Designing a nanobody against a Bifidobacterium helix-turn-helix protein

A leucine sits out on one helix of this target, offering a greasy side chain on a surface it shares with a valine, a methionine and several charged residues. The target is a DNA-binding helix-turn-helix protein from Bifidobacterium, possibly just one domain of it, and the binder is a nanobody. All the structures and binding outcomes here come from computation, with nothing measured at the bench.

The target sequence is: MIESKLTTTKEQAMSLKSMIEKRHTTQTQLAQKSGIPQPTISEYVTGKRPVSNMTVGTALKLMEALNTKKIHDLM

The starting nanobody is: QVQLQESGGGLVQPGGSLRLSCAASGTIISSNVMGWYRQAPGKERELVASILPSGFEWYAESVEGRFTISRDNVKNTLYLQMNSLKPEDTAMYYCRDDDRGSWGQGTQVTVSS

The predicted pose of the binder on its target:
């Protein structure tokens, strides 16, 4: 439920893909900075893994690495 | 075995302040994603603030600018400084080690005139 609340915003959200592009970085670089395996990041970007299943810890690590405090930027 | 014990809750007037503490054993707070969650009557439990091992802090929009998460690595204790409290902050507040999935028992915060 807490994870649902972090991942279910319906506002003008940036996707993880869009944030990677906006920050001029790569999935490999994001993996290195966040500690999240690159294959896991790829699955979120492609939609193979739904962002609604993202844990709070994973979301926070990605937000830190992408220099954003807005969780909807991962959606 | 992780144990998290919250304290510092209570009854306070609107505009007041409280500091919550979470004493931890069986885990090292500075090495894990730690968070404060709250649950108001009839509502879902929600993340209020979090701190990562790096020191990166995150706050829910409803509390940003009023609440401050911090930790004391020597005492292995997590804190939530709550200022400018509002009636809508009334809830049971829980400490969580997000990496271990462990919860504290909660401490009640009630903001009422």
């Amino acid at each position: 439920m807490i994870e649902s609340k972090l991942t279910t915003t319906k506002e003008q959200a940036m996707s993880l893909k869009s944030m990677i592009e906006k920050r001029h970085t790569t999935q490999t670089q994001l993996a290195q900075k966040s500690g999240i395996p690159q294959p896991t990041i790829s699955e979120y970007v492609t939609g193979k893994r739904p962002v609604s299943n993202m844990t709070v810890g994973t979301a926070l690590k990605l937000m830190e690495a992408l220099n954003t405090k807005k969780i909807h930027d991962l959606m | 075995q992780v144990q998290l014990q919250e304290s510092g809750g209570g009854l306070v007037q609107p505009g007041g302040s409280l500091r919550l503490s979470c004493a931890a054993s069986g885990t090292i707070i500075s090495s894990n994603v730690m968070g404060w969650y709250r649950q108001a009557p009839g509502k879902e439990r929600e993340l209020v603030a979090s701190i990562l091992p790096s020191g990166f802090e995150w706050y829910a929009e409803s509390v940003e600018g009023r609440f401050t998460i911090s930790r004391d690595n020597v005492k292995n204790t997590l804190y939530l400084q709550m200022n400018s409290l509002k009636p809508e902050d009334t809830a049971m507040y829980y400490c969580r080690d997000d990496d271990r999935g462990s919860w504290g028992q909660g401490t009640q915060v009630t903001v009422s005139s």

Numbering runs sequentially along each chain and follows no antibody scheme. The leucine is the target's Leu60, in a helical stretch with Val56, Gly57, Lys61, Met63 and Glu64. A loop carrying Thr68 and Lys69 follows, and then Ile71 is helical again.

In the starting model, the nanobody's CDR2 supplies Leu52, Phe56 and Trp58, which between them cover the target's Leu60, Lys61, Met63, Glu64 and Lys69. The binder's Ser54 hydrogen bonds to Glu64, while its Glu57 and Trp58 make hydrogen bonds with Lys69 that involve backbone atoms. Asp98 in CDR3 and Leu47 in the framework meet the target's Val56, and framework Glu44 touches the target's Met1. Every mutation below is in the nanobody, and each design is built on and compared with the best one so far, which I call the template.

The first design carries D98H, in CDR3, and is predicted to stabilize the complex. Asp98 rests against the target's Val56 and hydrogen bonds to the backbone of Gly57, whereas histidine keeps only the valine contact. Elsewhere, the binder's Ser50 comes against Leu60 and its Leu52 lets go of Lys61. A largely neutral ring may be an easier neighbor for valine than a short carboxylate, enough to outweigh the lost bond. This becomes the template.

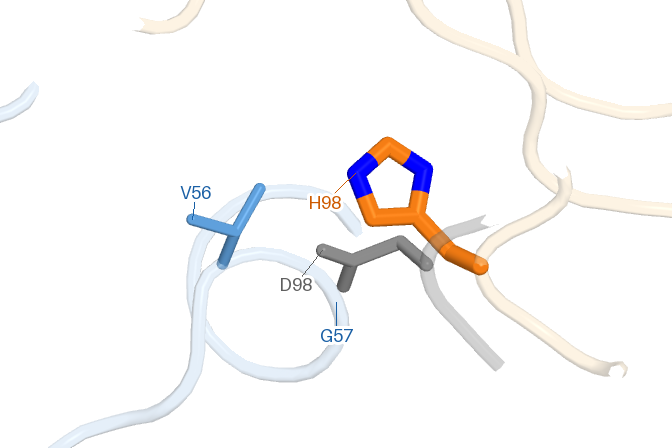
D98H beside the target's Val56 and Gly57, with the old side chain in gray, the new one in orange and target residues in blue. In every panel, a dashed line is a polar contact in that particular model; the text counts only contacts that most of the models share.

V33Y, in CDR1, is predicted to destabilize the complex severely. The binder's Val33 only grazes the target's Leu60 and Lys61, which might suggest room to grow, but with tyrosine the nanobody cannot be placed with confidence. The gap is probably too small for an aromatic ring, and the template keeps valine.

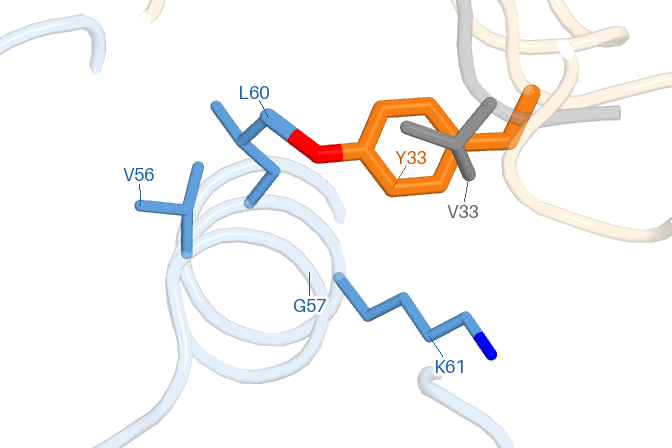
V33Y with the target's Val56, Gly57, Leu60 and Lys61.

Combining V33I with H98E is predicted to stabilize the complex. Isoleucine, one carbon larger than valine, turns a glancing touch into packing against the target's Gly57 and Lys61. Glycine has no side chain, so it leaves a shallow dip in a helix that a modest aliphatic group can fill. The binder's Glu98 holds the Val56 contact that histidine had, perhaps through the extra methylene it has over aspartate. The new packing makes Ile33 the tempting explanation, but the mutations arrive together and neither can claim the gain. Both enter the template.

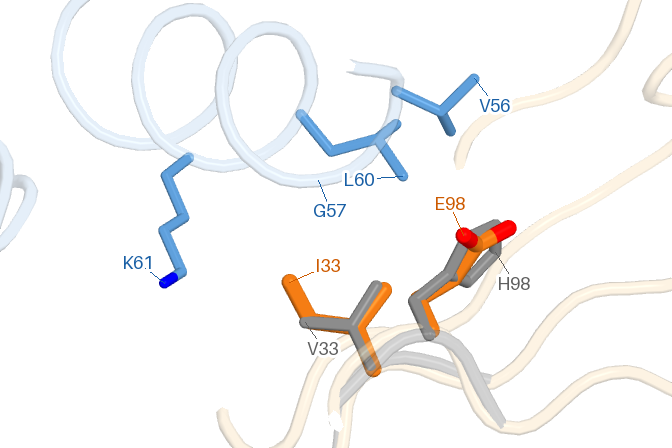
V33I and H98E near the target's Val56, Gly57, Leu60 and Lys61, with the old binder laid onto the new pose.

With L52R and F56A, both in CDR2, the prediction is a far less stable complex. In the template, Leu52 lies on the target's Leu60 and Glu64, and Phe56 spans Met63, Glu64 and Lys69. The variant has no reliable binding orientation. Alanine removes a whole ring while arginine brings charge next to a leucine, and either could be responsible. The pair is dropped.

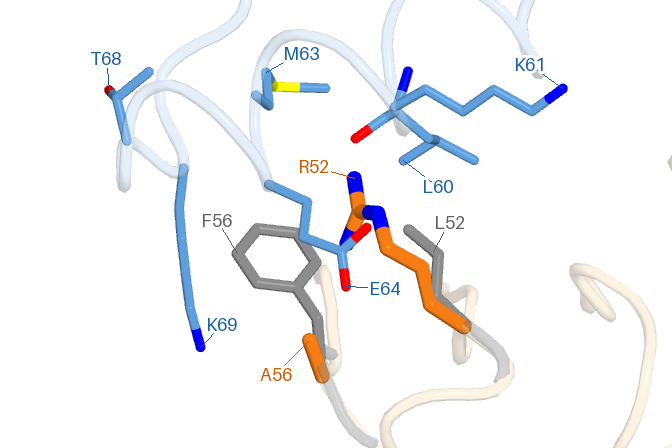
L52R and F56A laid onto the earlier design's pose, with the target's Leu60, Lys61, Met63, Glu64, Thr68 and Lys69.

L52I with F56L is predicted to destabilize the complex greatly. Both side chains stay hydrophobic, yet the packing over the target's Leu60, Met63, Glu64 and Lys69 gives way to an uncertain model. Isoleucine branches closer to the backbone than leucine does, and leucine lacks the flat face of phenylalanine. I infer that shape matters at one or both positions, beyond simple greasiness. The template is unchanged.

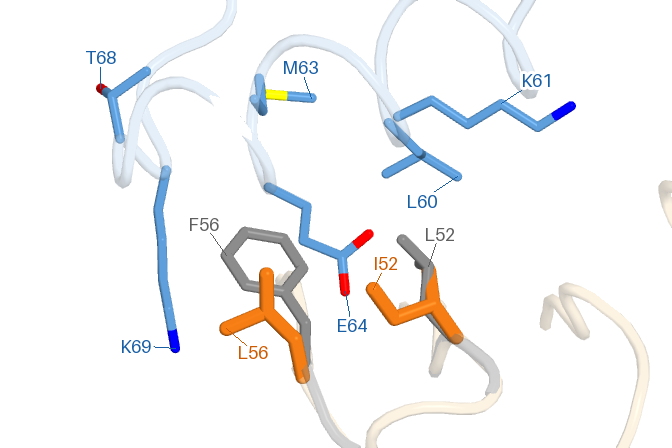
L52I and F56L placed on the earlier design's pose, among the target's Leu60, Lys61, Met63, Glu64, Thr68 and Lys69.

W58Y in CDR2 plus R100S in CDR3 leaves the predicted stability of the complex about the same. The binder's Trp58 packs against the target's Leu60, Met63 and Lys69 and hydrogen bonds to the Lys69 backbone. Tyrosine stays on Leu60 and Met63, gives up Lys69 and reaches Ile71 instead, which looks like an even trade. Neither residue at position 100 has a lasting contact with the target. With nothing gained, the template keeps Trp58 and Arg100.

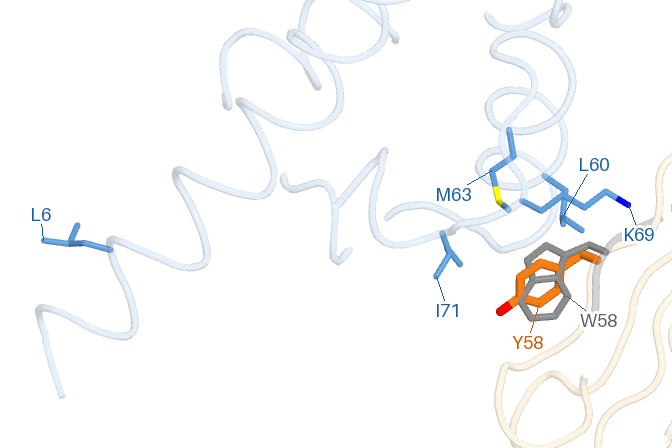
W58Y with the target's Leu6, Leu60, Met63, Lys69 and Ile71.

A large predicted destabilization follows from S50Y. The binder's Ser50, in CDR2, sits directly against the target's Leu60, and with tyrosine there no trustworthy complex emerges. A ring could in principle pack well on leucine, but where a serine already touches it, the added bulk probably pushes the partners apart. Serine stays.

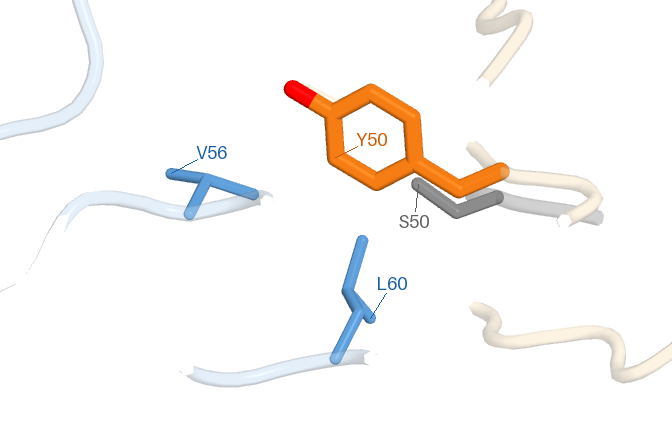
S50Y next to the target's Val56 and Leu60.

I33E together with L52E is predicted to make the complex much less stable. The template's Ile33 lies on the target's Gly57 and Lys61, and its Leu52 on Leu60 and Glu64, while the mutant's position remains unresolved. Glutamate might pair with Lys61, but these mutations put two charges where there was hydrophobic packing, one of them beside the acidic Glu64. That is a plausible cost, though it cannot be divided between them. Neither is kept.

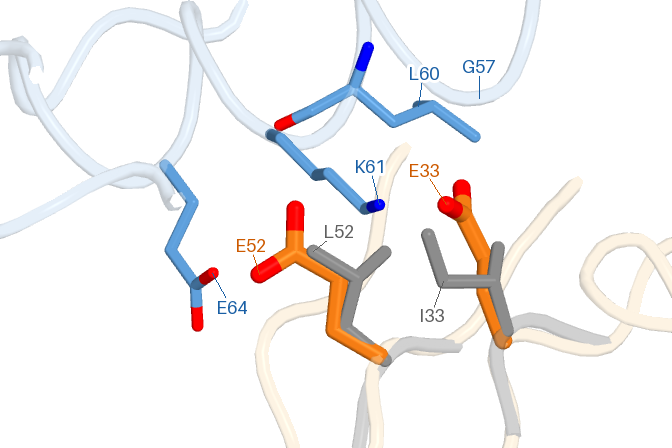
I33E and L52E laid onto the earlier design's pose, with the target's Gly57, Leu60, Lys61 and Glu64.

The design with F56W and E57T, neighbors in CDR2, is predicted to stabilize the complex. The pose shifts, although both positions keep their partners. Tryptophan covers the target's Met63, Glu64 and Lys69 as phenylalanine did, and threonine retains the backbone hydrogen bond to Lys69. A broader ring may lie better across the methionine and the aliphatic stems of the two charged residues, but this design alone cannot separate the mutations. The template now has Ile33, Trp56, Thr57 and Glu98.

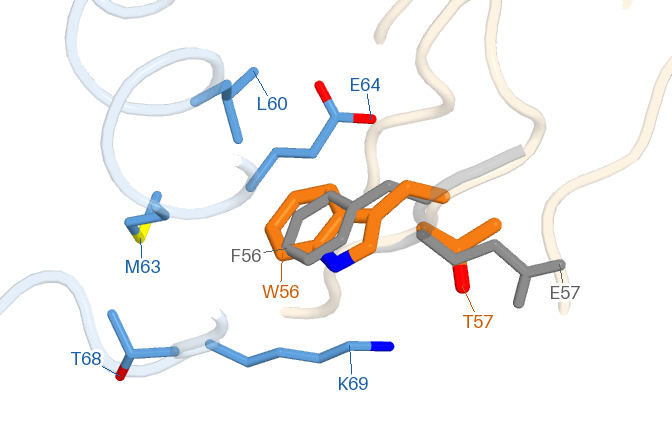
F56W and E57T with the target's Leu60, Met63, Glu64, Thr68 and Lys69.

On its own, L52K is predicted to destabilize the complex sharply. The binder's Leu52 packs on the target's Leu60 and Glu64, and although lysine could in theory pair with that glutamate, the model finds no convincing arrangement. This time position 52 is isolated, and the likely lesson is that covering Leu60 with a nonpolar side chain is worth more than a possible salt bridge. Leucine remains.

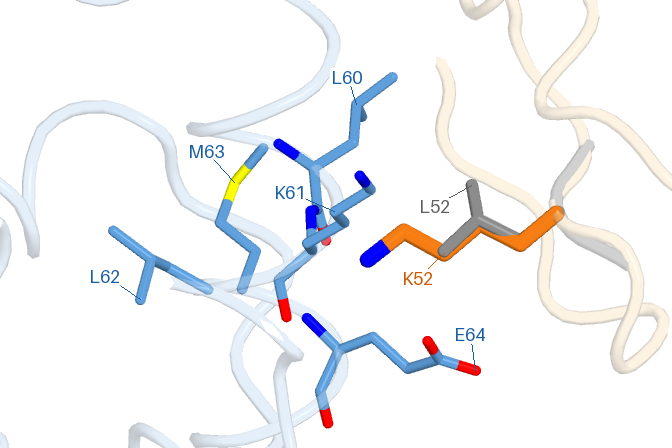
L52K placed on the earlier design's pose, near the target's Leu60, Lys61, Leu62, Met63 and Glu64.

For I33S with W56E, the computed result is a heavily destabilized complex. Serine is too short to replace isoleucine over the target's Gly57 and Lys61, and glutamate swaps the ring on Met63, Glu64 and Lys69 for a negative charge close to Glu64. The variant cannot be docked with any certainty, presumably because so much nonpolar surface is gone. The template stands.

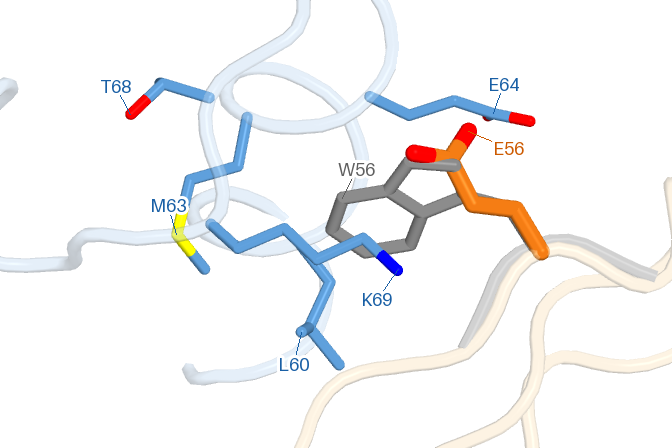
W56E laid onto the earlier design's pose, with the target's Leu60, Met63, Glu64, Thr68 and Lys69.

W56Y is predicted to destabilize the complex by a wide margin. Tyrosine touches the target's Met63, Glu64 and Lys69 just as tryptophan does, and even adds a hydrogen bond to the backbone of Thr68. The contacts do not explain the loss, which is a useful warning against judging a design by its hydrogen bonds. The binder keeps Trp56.

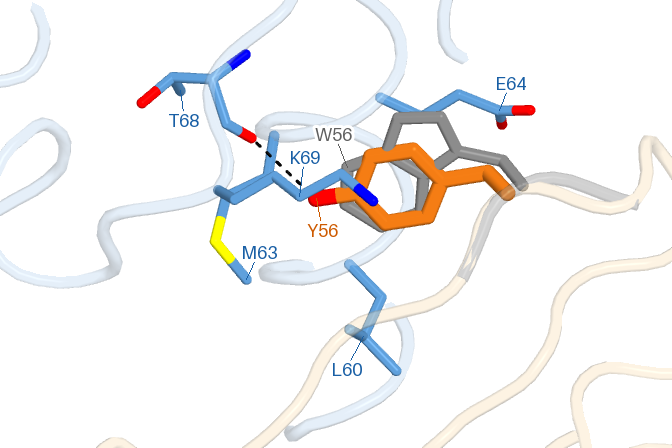
W56Y with the target's Leu60, Met63, Glu64, Thr68 and Lys69.

The complex is predicted to be strongly destabilized by S50N. Asparagine still meets the target's Leu60, as serine does, so no lost contact accounts for it. It may be that a larger polar group is squeezed against leucine, which offers its amide no hydrogen bonding partner. Taken with the tyrosine result, this suggests a tight space, and the template retains Ser50.

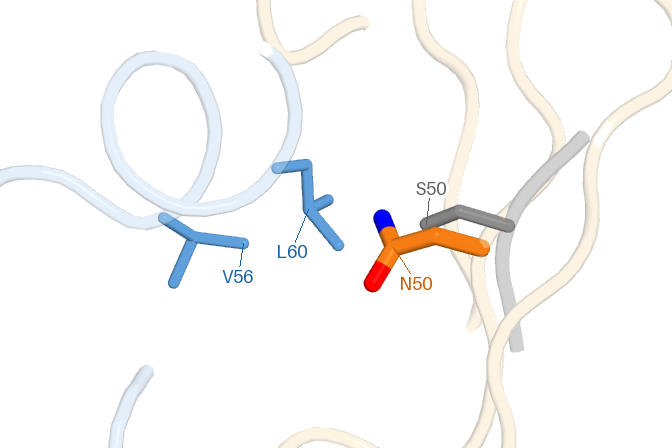
S50N beside the target's Val56 and Leu60.

W56L paired with T57S is predicted to destabilize the complex drastically. The template has its indole on the target's Met63, Glu64 and Lys69 and a backbone hydrogen bond from Thr57 to Lys69, but the mutant has no dependable pose. Serine should be able to make the same backbone bond, so I suspect the missing ring, although the design does not prove it. Both mutations are discarded.

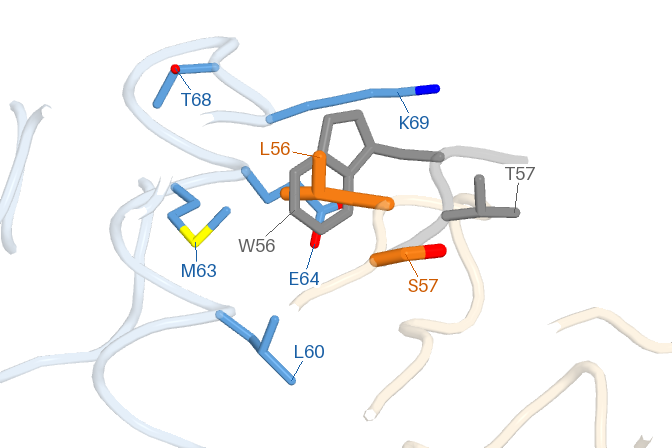
W56L and T57S with the target's Leu60, Met63, Glu64, Thr68 and Lys69.

Putting L52F and E98D together gives a much less stable predicted complex. Phenylalanine keeps the target's Leu60 and Glu64 and adds Lys61, while the shorter aspartate leaves Val56 and merely brushes Leu60. The binder's Leu47 also comes onto Leu60, and its Ile33 loses Gly57. The larger ring may be levering the nanobody out of place, or the loss at Val56 may be the problem. The template keeps Leu52 and Glu98.

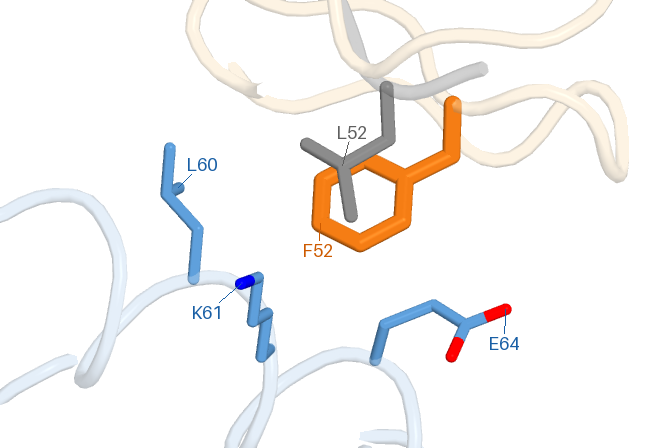
L52F with the target's Leu60, Lys61 and Glu64.

W56F is predicted to destabilize the complex, though less severely than tyrosine did. Phenylalanine still lies on the target's Met63, Glu64 and Lys69. Around it, the binder's Leu47 gains contact with Val56 and its Thr57 gains a hydrogen bond to Lys69, while Ile33 slips off Gly57. This reverses half of the earlier F56W and E57T pair and shows that tryptophan itself helps when Thr57 is present, perhaps because the larger ring seats the whole nanobody better. Tryptophan stays.

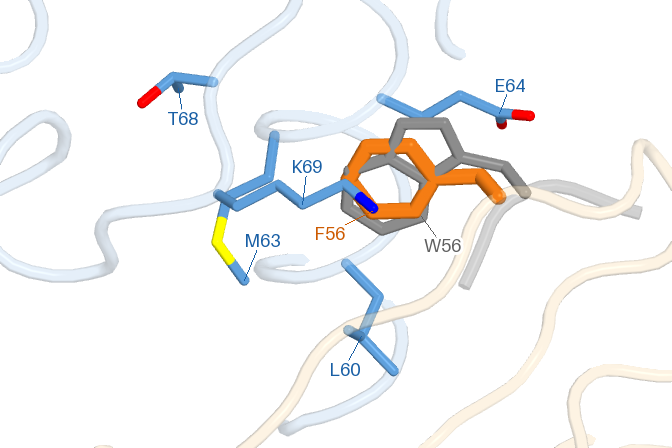
W56F among the target's Leu60, Met63, Glu64, Thr68 and Lys69.

T57D with E98L makes no real difference to the predicted stability of the complex. Aspartate preserves the backbone hydrogen bond to the target's Lys69 and adds a salt bridge to it, and leucine packs on Val56 as glutamate does. Salt bridges at an exposed edge often yield little because water competes for both charges, though the two mutations could also be cancelling each other. The template is left as it is.

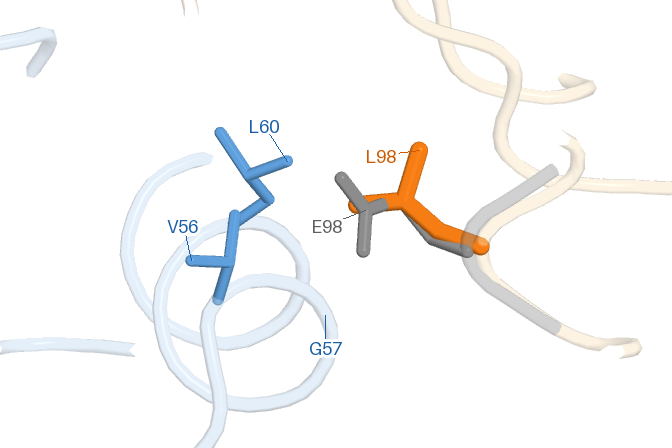
E98L with the target's Val56, Gly57 and Leu60.

Predicted stability is essentially unchanged by T57I with D99T. Isoleucine makes the same backbone hydrogen bond to the target's Lys69 as threonine, which fits a position that works mainly through its main chain. In CDR3, Asp99 only skims the target's Lys61 and threonine has no consistent contact, so little seems to be at stake there. Neither mutation is adopted.

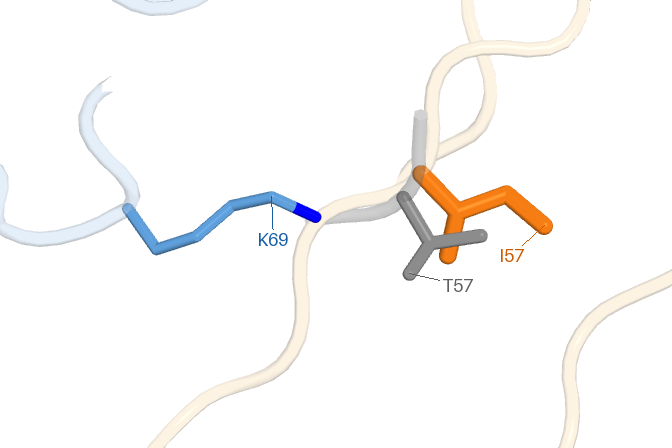
T57I beside the target's Lys69.

S50L combined with L52R is predicted to destabilize the complex profoundly. The template's Ser50 and Leu52 both touch the target's Leu60, with Leu52 also on Glu64, and replacing them leaves the binding mode undetermined. Added bulk at position 50 and a charge at position 52 each resemble single mutations that fared badly, so both may contribute. The pair is not carried forward.

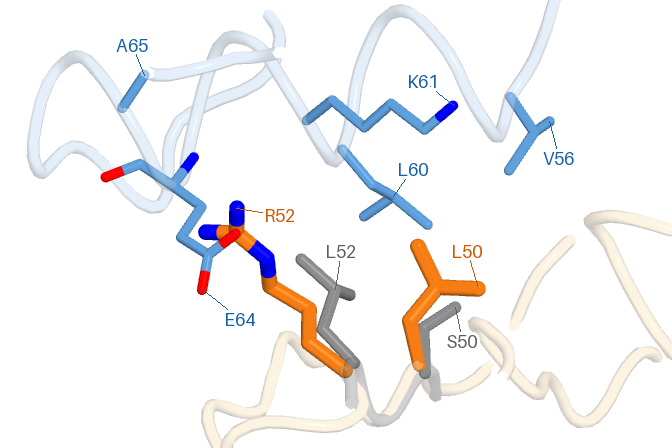
S50L and L52R laid onto the earlier design's pose, with the target's Val56, Leu60, Lys61, Glu64 and Ala65.

The best design overall is the template with V33I, F56W, E57T and D98E relative to the start. It is predicted to form a far more stable complex than the starting nanobody, and its interface is modelled with confidence.

Its sequence is: QVQLQESGGGLVQPGGSLRLSCAASGTIISSNIMGWYRQAPGKERELVASILPSGWTWYAESVEGRFTISRDNVKNTLYLQMNSLKPEDTAMYYCRDEDRGSWGQGTQVTVSS

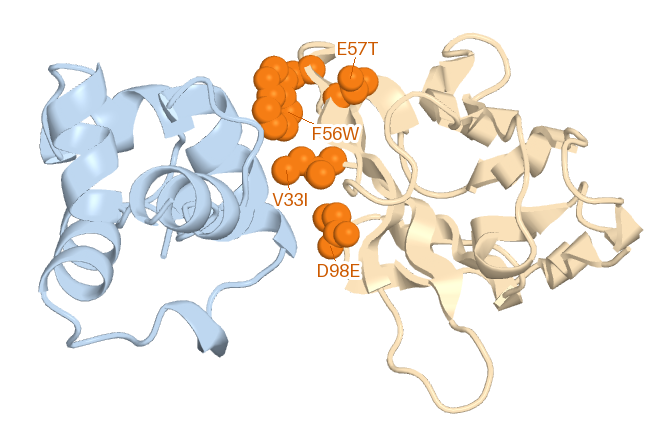
The whole final complex, with the target in pale blue, the binder in pale orange and the side chains that differ from the start as orange spheres.

For this target, the predictions favor a close-fitting, mostly nonpolar cover over Leu60 and Met63, supplied largely by CDR2. On the binder, that means a small serine at 50, leucine at 52, tryptophan at 56 and an aromatic at 58, where tyrosine appears about as good as tryptophan. They also favor a modest aliphatic residue such as isoleucine at 33, over the target's Gly57 and Lys61, and a side chain at 98 that reaches the target's Val56, as glutamate, histidine and leucine all do. The binder's Ser54 hydrogen bonds to Glu64 in both the starting and final models but is never varied. Position 57 holds Lys69 through a backbone bond and seems to accept quite different side chains, while 99 and 100 appear to matter little.

The predictions argue against enlarging position 50, putting an aromatic ring at 33, charging position 52 or replacing the tryptophan at 56, even with another aromatic. The target's nearby lysines and glutamate invite extra salt bridges and hydrogen bonds, but in these models a well-fitted shape is the better guide.